The target is LiaR, a transcriptional regulatory protein from Chloroflexota; the sequence used here may represent a single domain of it. Its binding site combines a helix bearing hydrophobic residues and arginines, a neighbouring acidic patch, and a largely nonpolar surface formed by loops and further helices.

Target sequence: MLKLFLVDDSVYIRQRLTRMLAQLKDVEIVGQASEASQATQAILHLKPDVVILDIGLTGEGTGINVLQNVKQKNSTPVVIVLTNYPDQAYQRKCLAAGADFFFDKSTQFERVVPVIEQMLKKKKHRKNSIGNSRSKRTSAYRTKLHYES

Starting design, a 78-residue minibinder: QPPVPPPFKSEEAFERFIAEMAREFNPAKVREFRRRYKALVRAGASNAELHRFYDEEGRRLERERNARKPAAVRERLQ

Predicted starting complex, target first:
């Protein structure tokens, strides 16, 4: 079960990510945050495998601060930056701070999925893990169809 | 592949999302989004149609929201 954490100040973006990621098996969104300090504290506590991070957060602090704070540990999450600020200067700053991927939210939003799929494959192929899928977790974001006919 | 789920688990989840959007986005445009989405639901739109509406209209709203904040965000990113 791959644990994901979402950081974006747009409820629309977080819902869109949740919808997109729900189609993946063995993925769980363990939390989300809209502000930098809240995100940092939650990430350090929950220890997700992956953080999907916007750097253009409103309020105090920035997504770059979140990135810097979570990357200061020995065992750190994979951080996928997904942002409307794709300028080369910001990309370089994020990569220098330890970002693992940097995607333009407007043109590369779906690129998050292949990265997570690759991580699921690597986790499946680890020597001591039997795919570490713990299939009970796959249903967390694979809700039964629930709609009125 | 499993069937495509609806964009929201319940009407309550949808209304909670709308209330949050109204705080972040242009309230008049959020009210229009809400009315059009609910009309699609009442007309029996498929989950694929609901997702398409959500994606197309939501991206428009997100783009407008982001256009209003770039100077302040750029300042903090420096």
């Amino acid at each position: 079960m791959l644990k994901l954490f979402l950081v974006d100040d747009s409820v629309y973006i977080r819902q869109r990510l949740t919808r997109m990621l729900a189609q993946l098996k063995d993925v769980e969104i363990v939390g989300q945050a809209s502000e930098a300090s809240q995100a940092t504290q939650a990430i350090l506590h929950l220890k997700p495998d992956v953080v999907i991070l916007d750097i253009g957060l409103t309020g105090e602090g920035t997504g770059i601060n979140v990135l810097q704070n979570v990357k200061q540990k020995n065992s750190t999450p994979v951080v996928i930056v997904l942002t409307n600020y794709p300028d080369q200067a910001y990309q370089r700053k994020c990569l220098a701070a330890g970002a693992d991927f940097f995607f333009d939210k407007s043109t590369q939003f779906e690129r998050v999925v292949p990265v997570i799929e690759q991580m699921l494959k690597k986790k499946k192929h680890r020597k001591n893990s039997i795919g570490n899928s713990r299939s009970k977790r796959t249903s967390a974001y694979r809700t039964k169809l629930h709609y009125e006919s | 592949q499993p069937p495509v789920p609806p964009p929201f688990k319940s009407e309550e989840a949808f209304e909670r999302f709308i209330a949050e959007m109204a705080r972040e986005f242009n309230p008049a445009k959020v009210r229009e989004f809400r009315r059009r989405y609910k009309a699609l639901v009442r007309a029996g739109a498929s989950n694929a149609e609901l997702h398409r509406f959500y994606d197309e209209e939501g991206r428009r709203l997100e783009r407008e929201r982001n256009a209003r904040k770039p100077a302040a965000v750029r300042e903090r990113l420096q």

All structures and effects on binding described here are computed rather than measured. Each round makes one or two substitutions in the best binder so far, called the incumbent, and is compared with it.

## Round 1: Glu20Phe

Glu20Phe, in the binder's first helix, ranks far lower than the starting design. The glutamate rests against target Val11 and forms a salt bridge with target Arg14. With phenylalanine, the binder cannot be placed reliably on the target, so there are no new contacts to interpret. Exchanging a charge partner for a bulky ring is a plausible cause.

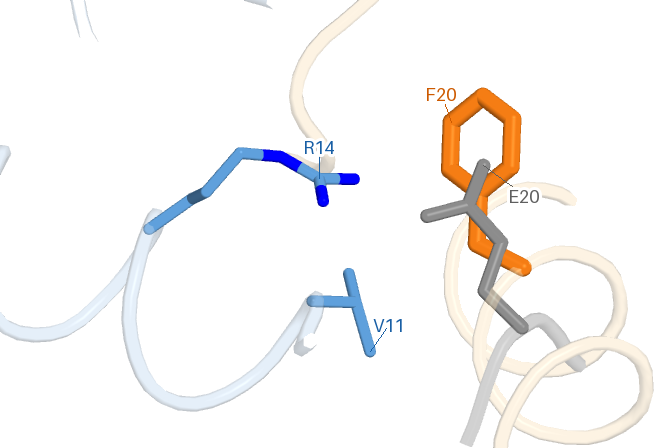
Glu20Phe near target Val11 and Arg14, with the old side chain in gray, the new one in orange and target residues in blue. The close-ups each come from a single predicted structure, whose polar contacts are dashed; the discussion ignores those that don't recur across predictions.

## Round 2: Tyr54Asp

Tyr54Asp, in the third helix, leaves predicted binding about the same. The tyrosine lies against target Tyr12, Gln15 and Arg19 and hydrogen-bonds to the Tyr12 backbone. Aspartate trades all this for a salt bridge with Arg19, and binder Pro7 loses its backbone hydrogen bond to Gln15. The new charge pair may offset the lost packing. The starting design remains the incumbent.

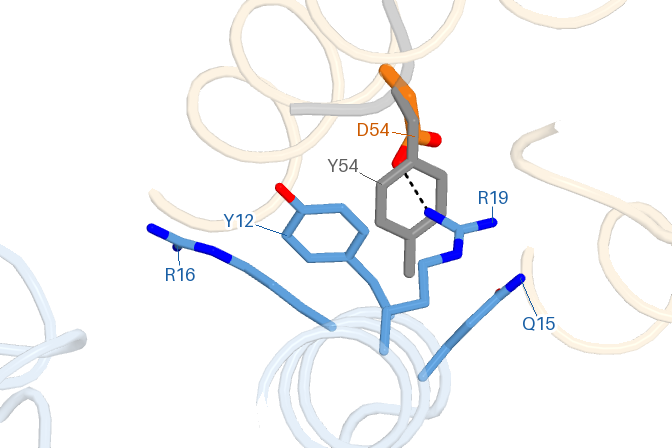
Tyr54Asp with target Tyr12, Gln15, Arg16 and Arg19.

## Round 3: Glu24Lys and Arg65Lys

With Glu24Lys in the first helix and Arg65Lys in the third, predicted binding is far weaker. In the incumbent, Glu24 touches target Val11 and hydrogen-bonds to its backbone, while Arg65 holds target Asp9 through a salt bridge and a backbone hydrogen bond. The variant gives no trustworthy complex. Reversing one charge and losing arginine's broad hydrogen-bonding group could each contribute, and this round cannot separate them.

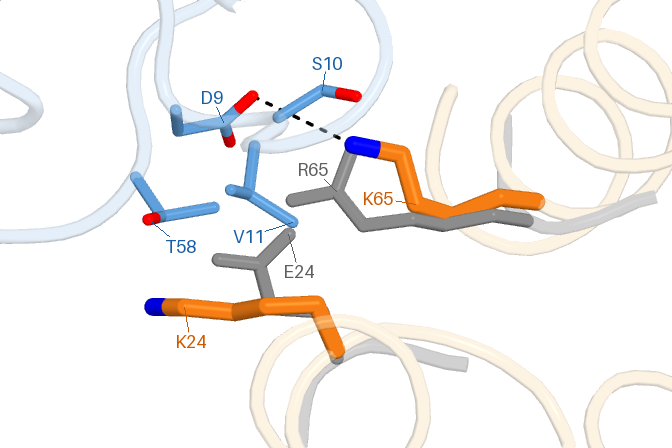
Glu24Lys and Arg65Lys with target Asp9, Ser10, Val11 and Thr58.

## Round 4: Glu24Gln

Glu24Gln ranks higher and becomes the incumbent. Glutamine keeps the contacts with target Val11, adds a hydrogen bond to the backbone of target Asp9 and leans on Ser10. Elsewhere, binder Phe25 now meets target Tyr12, while binder Arg65 loses its bond to the Asp9 backbone.

An amide is about the size of a carboxylate, but it is neutral and can donate hydrogen bonds as well as accept them. That probably suits a stretch of exposed backbone next to an acidic residue.

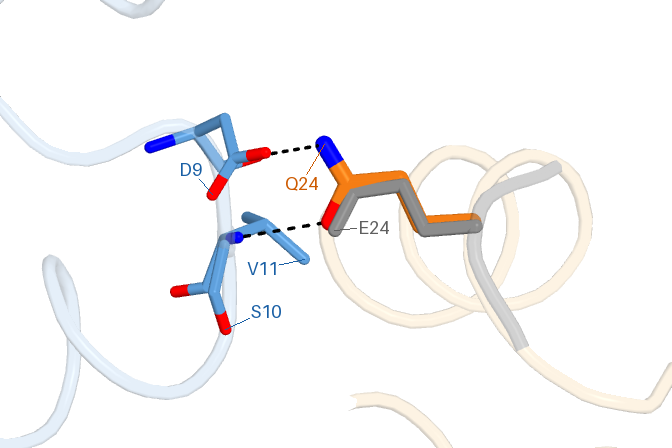
Glu24Gln with target Asp9, Ser10 and Val11.

## Round 5: Glu62Phe

Predicted binding is far weaker with Glu62Phe, in the third helix. The glutamate hydrogen-bonds to target Ser10 and fits against Tyr12 and Ile13, whereas the variant has no dependable placement. Despite those hydrophobic neighbours, the position may need a hydrogen-bond acceptor, or may lack room for a rigid ring.

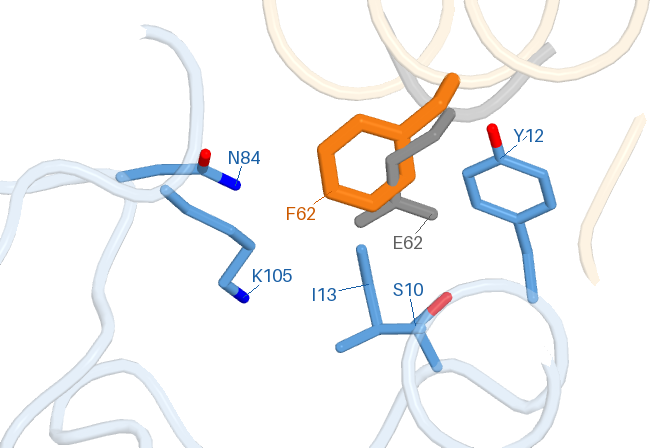
Glu62Phe with target Ser10, Tyr12, Ile13, Asn84 and Lys105.

## Round 6: Leu50Lys

Leu50Lys, also in the third helix, ranks level with the incumbent and is not kept. Neither side chain makes a lasting contact with the target, which probably explains why a switch from hydrophobic to charged matters so little.

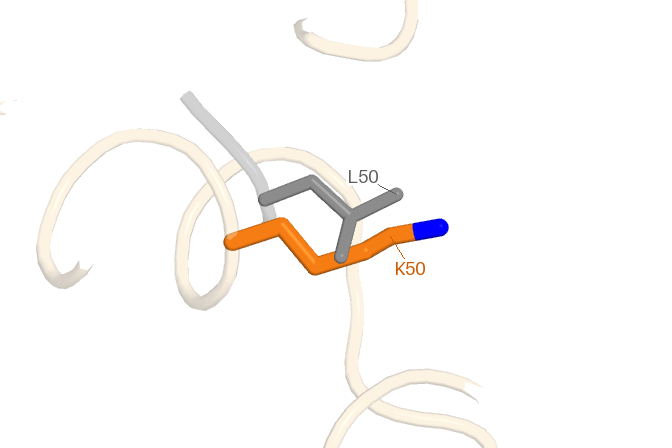
Leu50Lys, with no target residue close enough to be drawn.

## Round 7: Arg76Gln

Arg76Gln, in the fourth helix, makes no appreciable difference to predicted binding. Arginine hydrogen-bonds to the backbone of target Leu57 and Gly59 and touches Thr62; glutamine retains the Gly59 and Thr62 contacts. Binder Tyr54 also loses a bond to the backbone of target Arg16, and binder Arg74 comes off target Tyr85. A neutral donor seems adequate beside this loop, but the incumbent keeps its arginine.

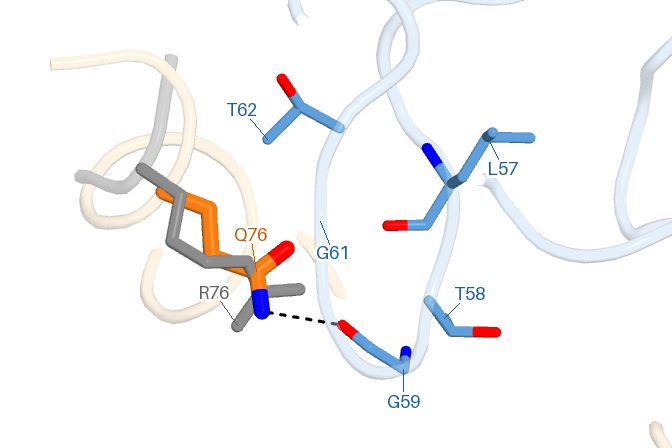
Arg76Gln with target Leu57, Thr58, Gly59, Gly61 and Thr62.

## Round 8: Glu20Trp and His51Gln

Together, Glu20Trp and His51Gln rank far lower. Before the change, Glu20 contacts target Val11 and Arg14, and His51, in the third helix, lies against target Arg19 and hydrogen-bonds to it. Afterwards, the arrangement of the complex is uncertain. The result echoes round 1 and suggests that aromatic rings fit poorly at position 20, although the part played by His51Gln is unknown.

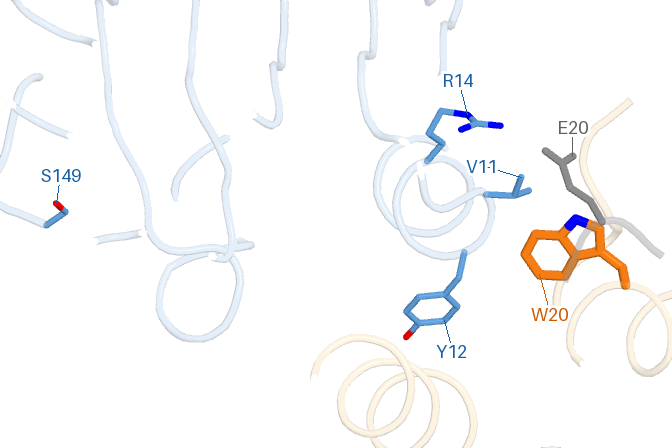
Glu20Trp with target Val11, Tyr12 and Arg14.

## Round 9: Arg65Leu

Arg65Leu weakens predicted binding. Arginine forms a salt bridge with target Asp9 and touches Ser10, while the shorter, uncharged leucine has no steady partner. Binder Gln78 also loses its backbone hydrogen bond to target Lys93. The likeliest reading is that position 65 contributes by reaching the aspartate with a positive charge.

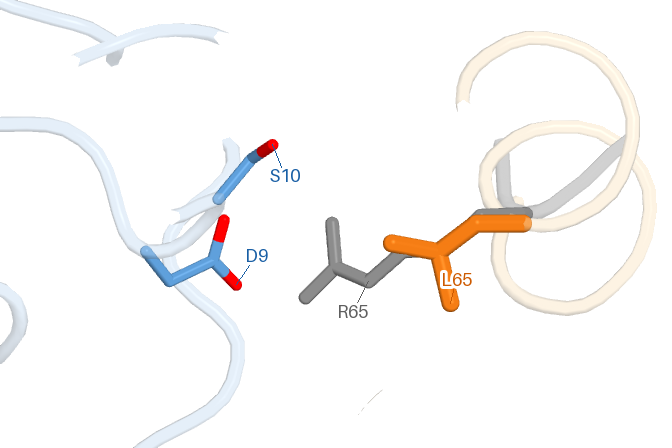
Arg65Leu with target Asp9 and Ser10.

## Round 10: Lys9Arg

The ranking is essentially unchanged by Lys9Arg, in the loop before the binder's first helix. The substitution preserves the charge, and neither residue engages the target consistently, so there is apparently little to gain or lose. Lysine stays.

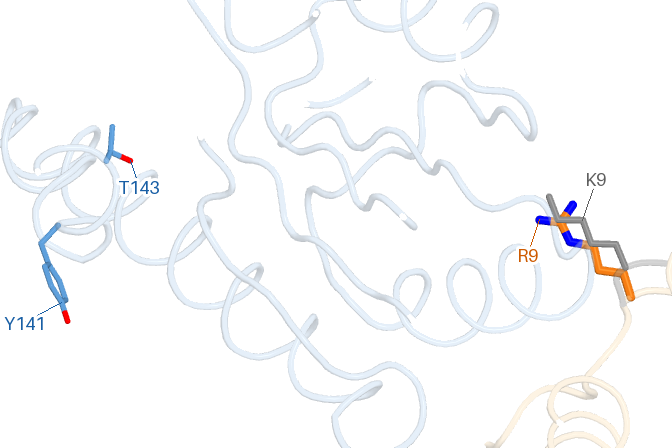
Lys9Arg with target Tyr141 and Thr143.

## Round 11: Tyr54Phe

Predicted binding is stronger with Tyr54Phe, which joins Glu24Gln in the incumbent. Both rings sit against target Tyr12, Gln15, Arg16 and Arg19, but phenylalanine lacks the tyrosine's hydrogen bonds to the backbone of Tyr12 and Arg16. The contacts alone therefore do not explain the gain. One possibility is that those bonds fail to repay the cost of taking the hydroxyl out of water.

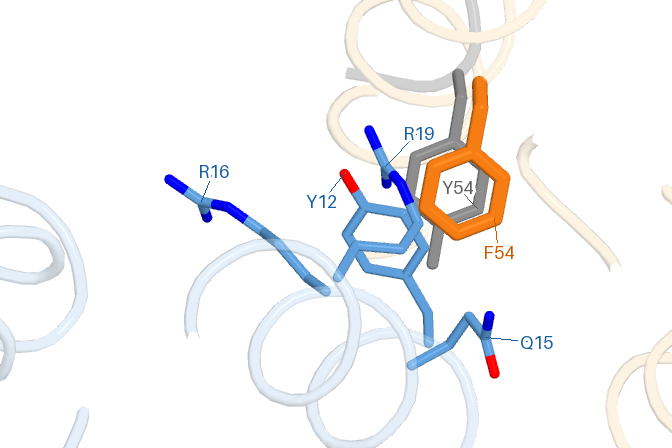
Tyr54Phe with target Tyr12, Gln15, Arg16 and Arg19.

## Round 12: Gln24Tyr and Arg76Thr

The variant with Gln24Tyr and Arg76Thr ranks far lower. Gln24 hydrogen-bonds to the backbone of target Asp9 and Val11, whereas tyrosine only grazes Asp9 and Thr58. Threonine at position 76 touches target Thr62 but makes neither of arginine's bonds to the Leu57 and Gly59 backbone. Binder Met21 also loses contact with target Tyr12. Both positions give up hydrogen bonds, so either could account for the drop.

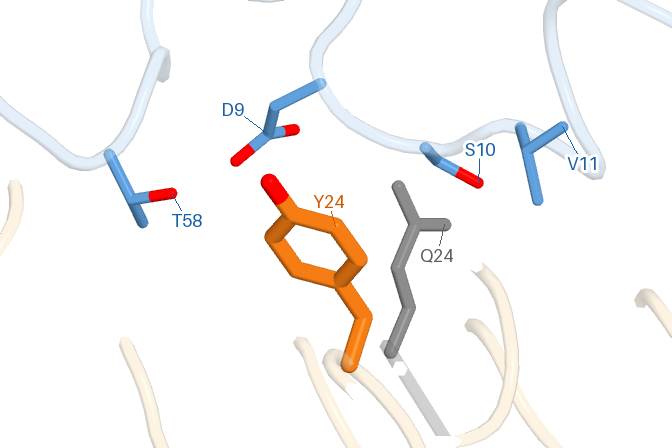
Gln24Tyr with target Asp9, Ser10, Val11 and Thr58.

## Round 13: Phe54Leu and Arg59Asp

Phe54Leu and Arg59Asp, both in the third helix, rank higher as a pair, and both are carried forward. Leucine covers less of the target than phenylalanine, packing only against Arg19, while its backbone hydrogen-bonds to target Tyr12. At position 59, arginine places a positive charge close to target Arg16. Aspartate forms a salt bridge there instead, keeps the existing contacts with Tyr12 and adds a hydrogen bond to it.

Turning repulsion into attraction is a reasonable explanation, but neither substitution is tested alone, so the gain belongs to the pair.

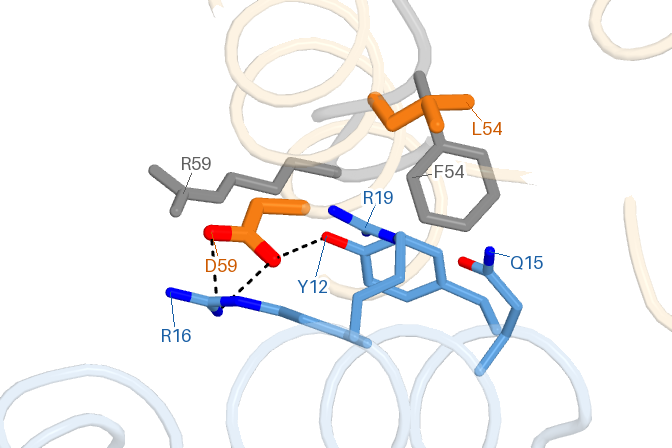
Phe54Leu and Arg59Asp with target Tyr12, Gln15, Arg16 and Arg19.

## Round 14: Gln24Arg and Leu54Met

Combining Gln24Arg with Leu54Met gives weaker predicted binding. Arginine loses glutamine's bonds to the backbone of target Asp9 and Val11 and merely brushes Asp9, Ser34 and Thr58. Methionine reproduces leucine's contacts with target Tyr12 and Arg19. Elsewhere, binder Phe25 leaves Tyr12, and binder Lys69 gains contact with Thr58. This pattern points toward position 24, without isolating it.

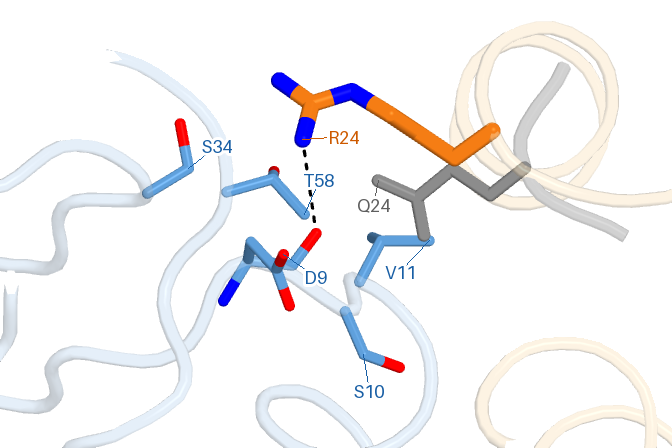
Gln24Arg with target Asp9, Ser10, Val11, Ser34 and Thr58.

## Round 15: Leu77Trp

Leu77Trp, in the fourth helix, ranks about the same, and leucine is retained. Leucine nestles among target Ile55, Thr62, Ile64, Tyr85 and Tyr90. Tryptophan occupies much the same patch and adds Gly56, but loses Tyr85 and a backbone hydrogen bond to target Lys93. Binder Val73 also parts from Tyr85, and binder Arg74 loses its salt bridge with target Asp87. The patch appears to accept a larger group, at some cost to the surrounding contacts.

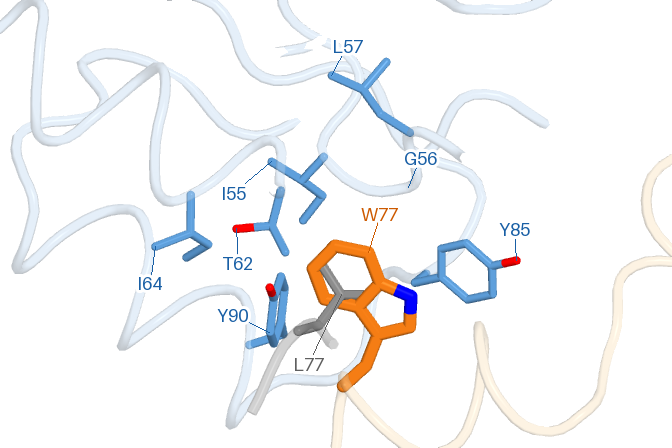
Leu77Trp with target Ile55, Gly56, Thr62, Ile64, Tyr85 and Tyr90.

## Round 16: Leu54Gln and Glu62Arg

With Leu54Gln and Glu62Arg, predicted binding is far weaker. In the incumbent, Leu54 rests on target Arg19, and Glu62 contacts target Ser10, Tyr12 and Ile13 while lying near the like-charged Asp8. Arginine might be expected to relieve that repulsion, yet no reliable complex emerges. Alongside round 5, this suggests that the glutamate's fit and hydrogen bond matter more, though Leu54Gln may share the blame.

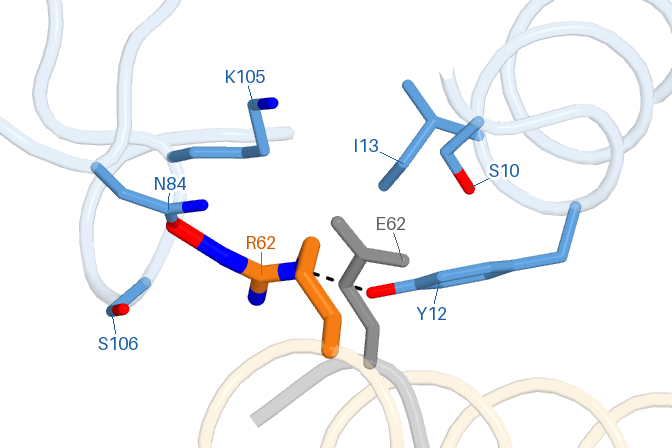
Glu62Arg with target Ser10, Tyr12, Ile13, Asn84 and Lys105.

## The resulting design and what the target favors

The best design overall comes from round 13. It differs from the start by Glu24Gln, Tyr54Leu and Arg59Asp, ranks far higher, and has a confidently predicted interface.

Final sequence: QPPVPPPFKSEEAFERFIAEMARQFNPAKVREFRRRYKALVRAGASNAELHRFLDEEGDRLERERNARKPAAVRERLQ

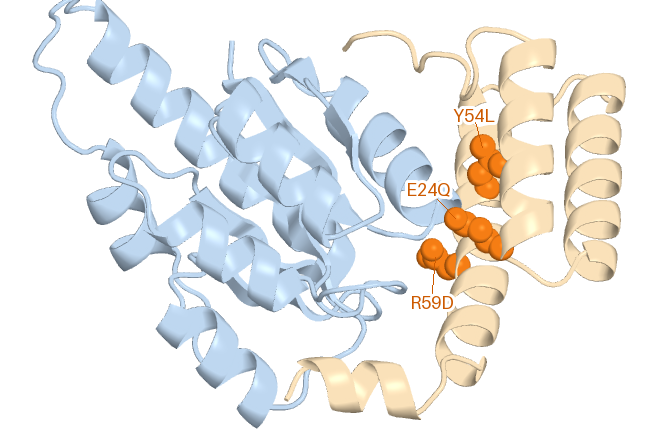
The whole final complex, with the target in pale blue, the binder in pale orange and side chains that differ from the start as orange spheres.

Along the target helix carrying Arg16 and Arg19, the predictions favor acidic partners, supplied by binder Asp55 and Asp59. Nearby, position 54 does best with a nonpolar side chain: phenylalanine, or leucine in combination with Asp59. Binder Phe17, Met21 and Phe25 provide hydrophobic cover for the patch formed by target Val11 and Tyr12.

Around target Asp9 and Ser10, the predictions favor specific polar groups: a neutral amide at binder position 24, glutamate at 62 and arginine at 65. At the binder's C-terminal end they allow more freedom, with leucine or tryptophan at 77 on the nonpolar patch and arginine or glutamine at 76 as a donor to the target backbone. Binder positions 9 and 50 make no steady contact and tolerate the substitutions tried.

The clearest things to avoid are aromatic rings in place of the binder's glutamates at 20 and 62, and a nonpolar replacement for Arg65. Lysine, arginine and tyrosine at 24 are also suspect, since every variant containing one ranks lower, although each carries a second substitution.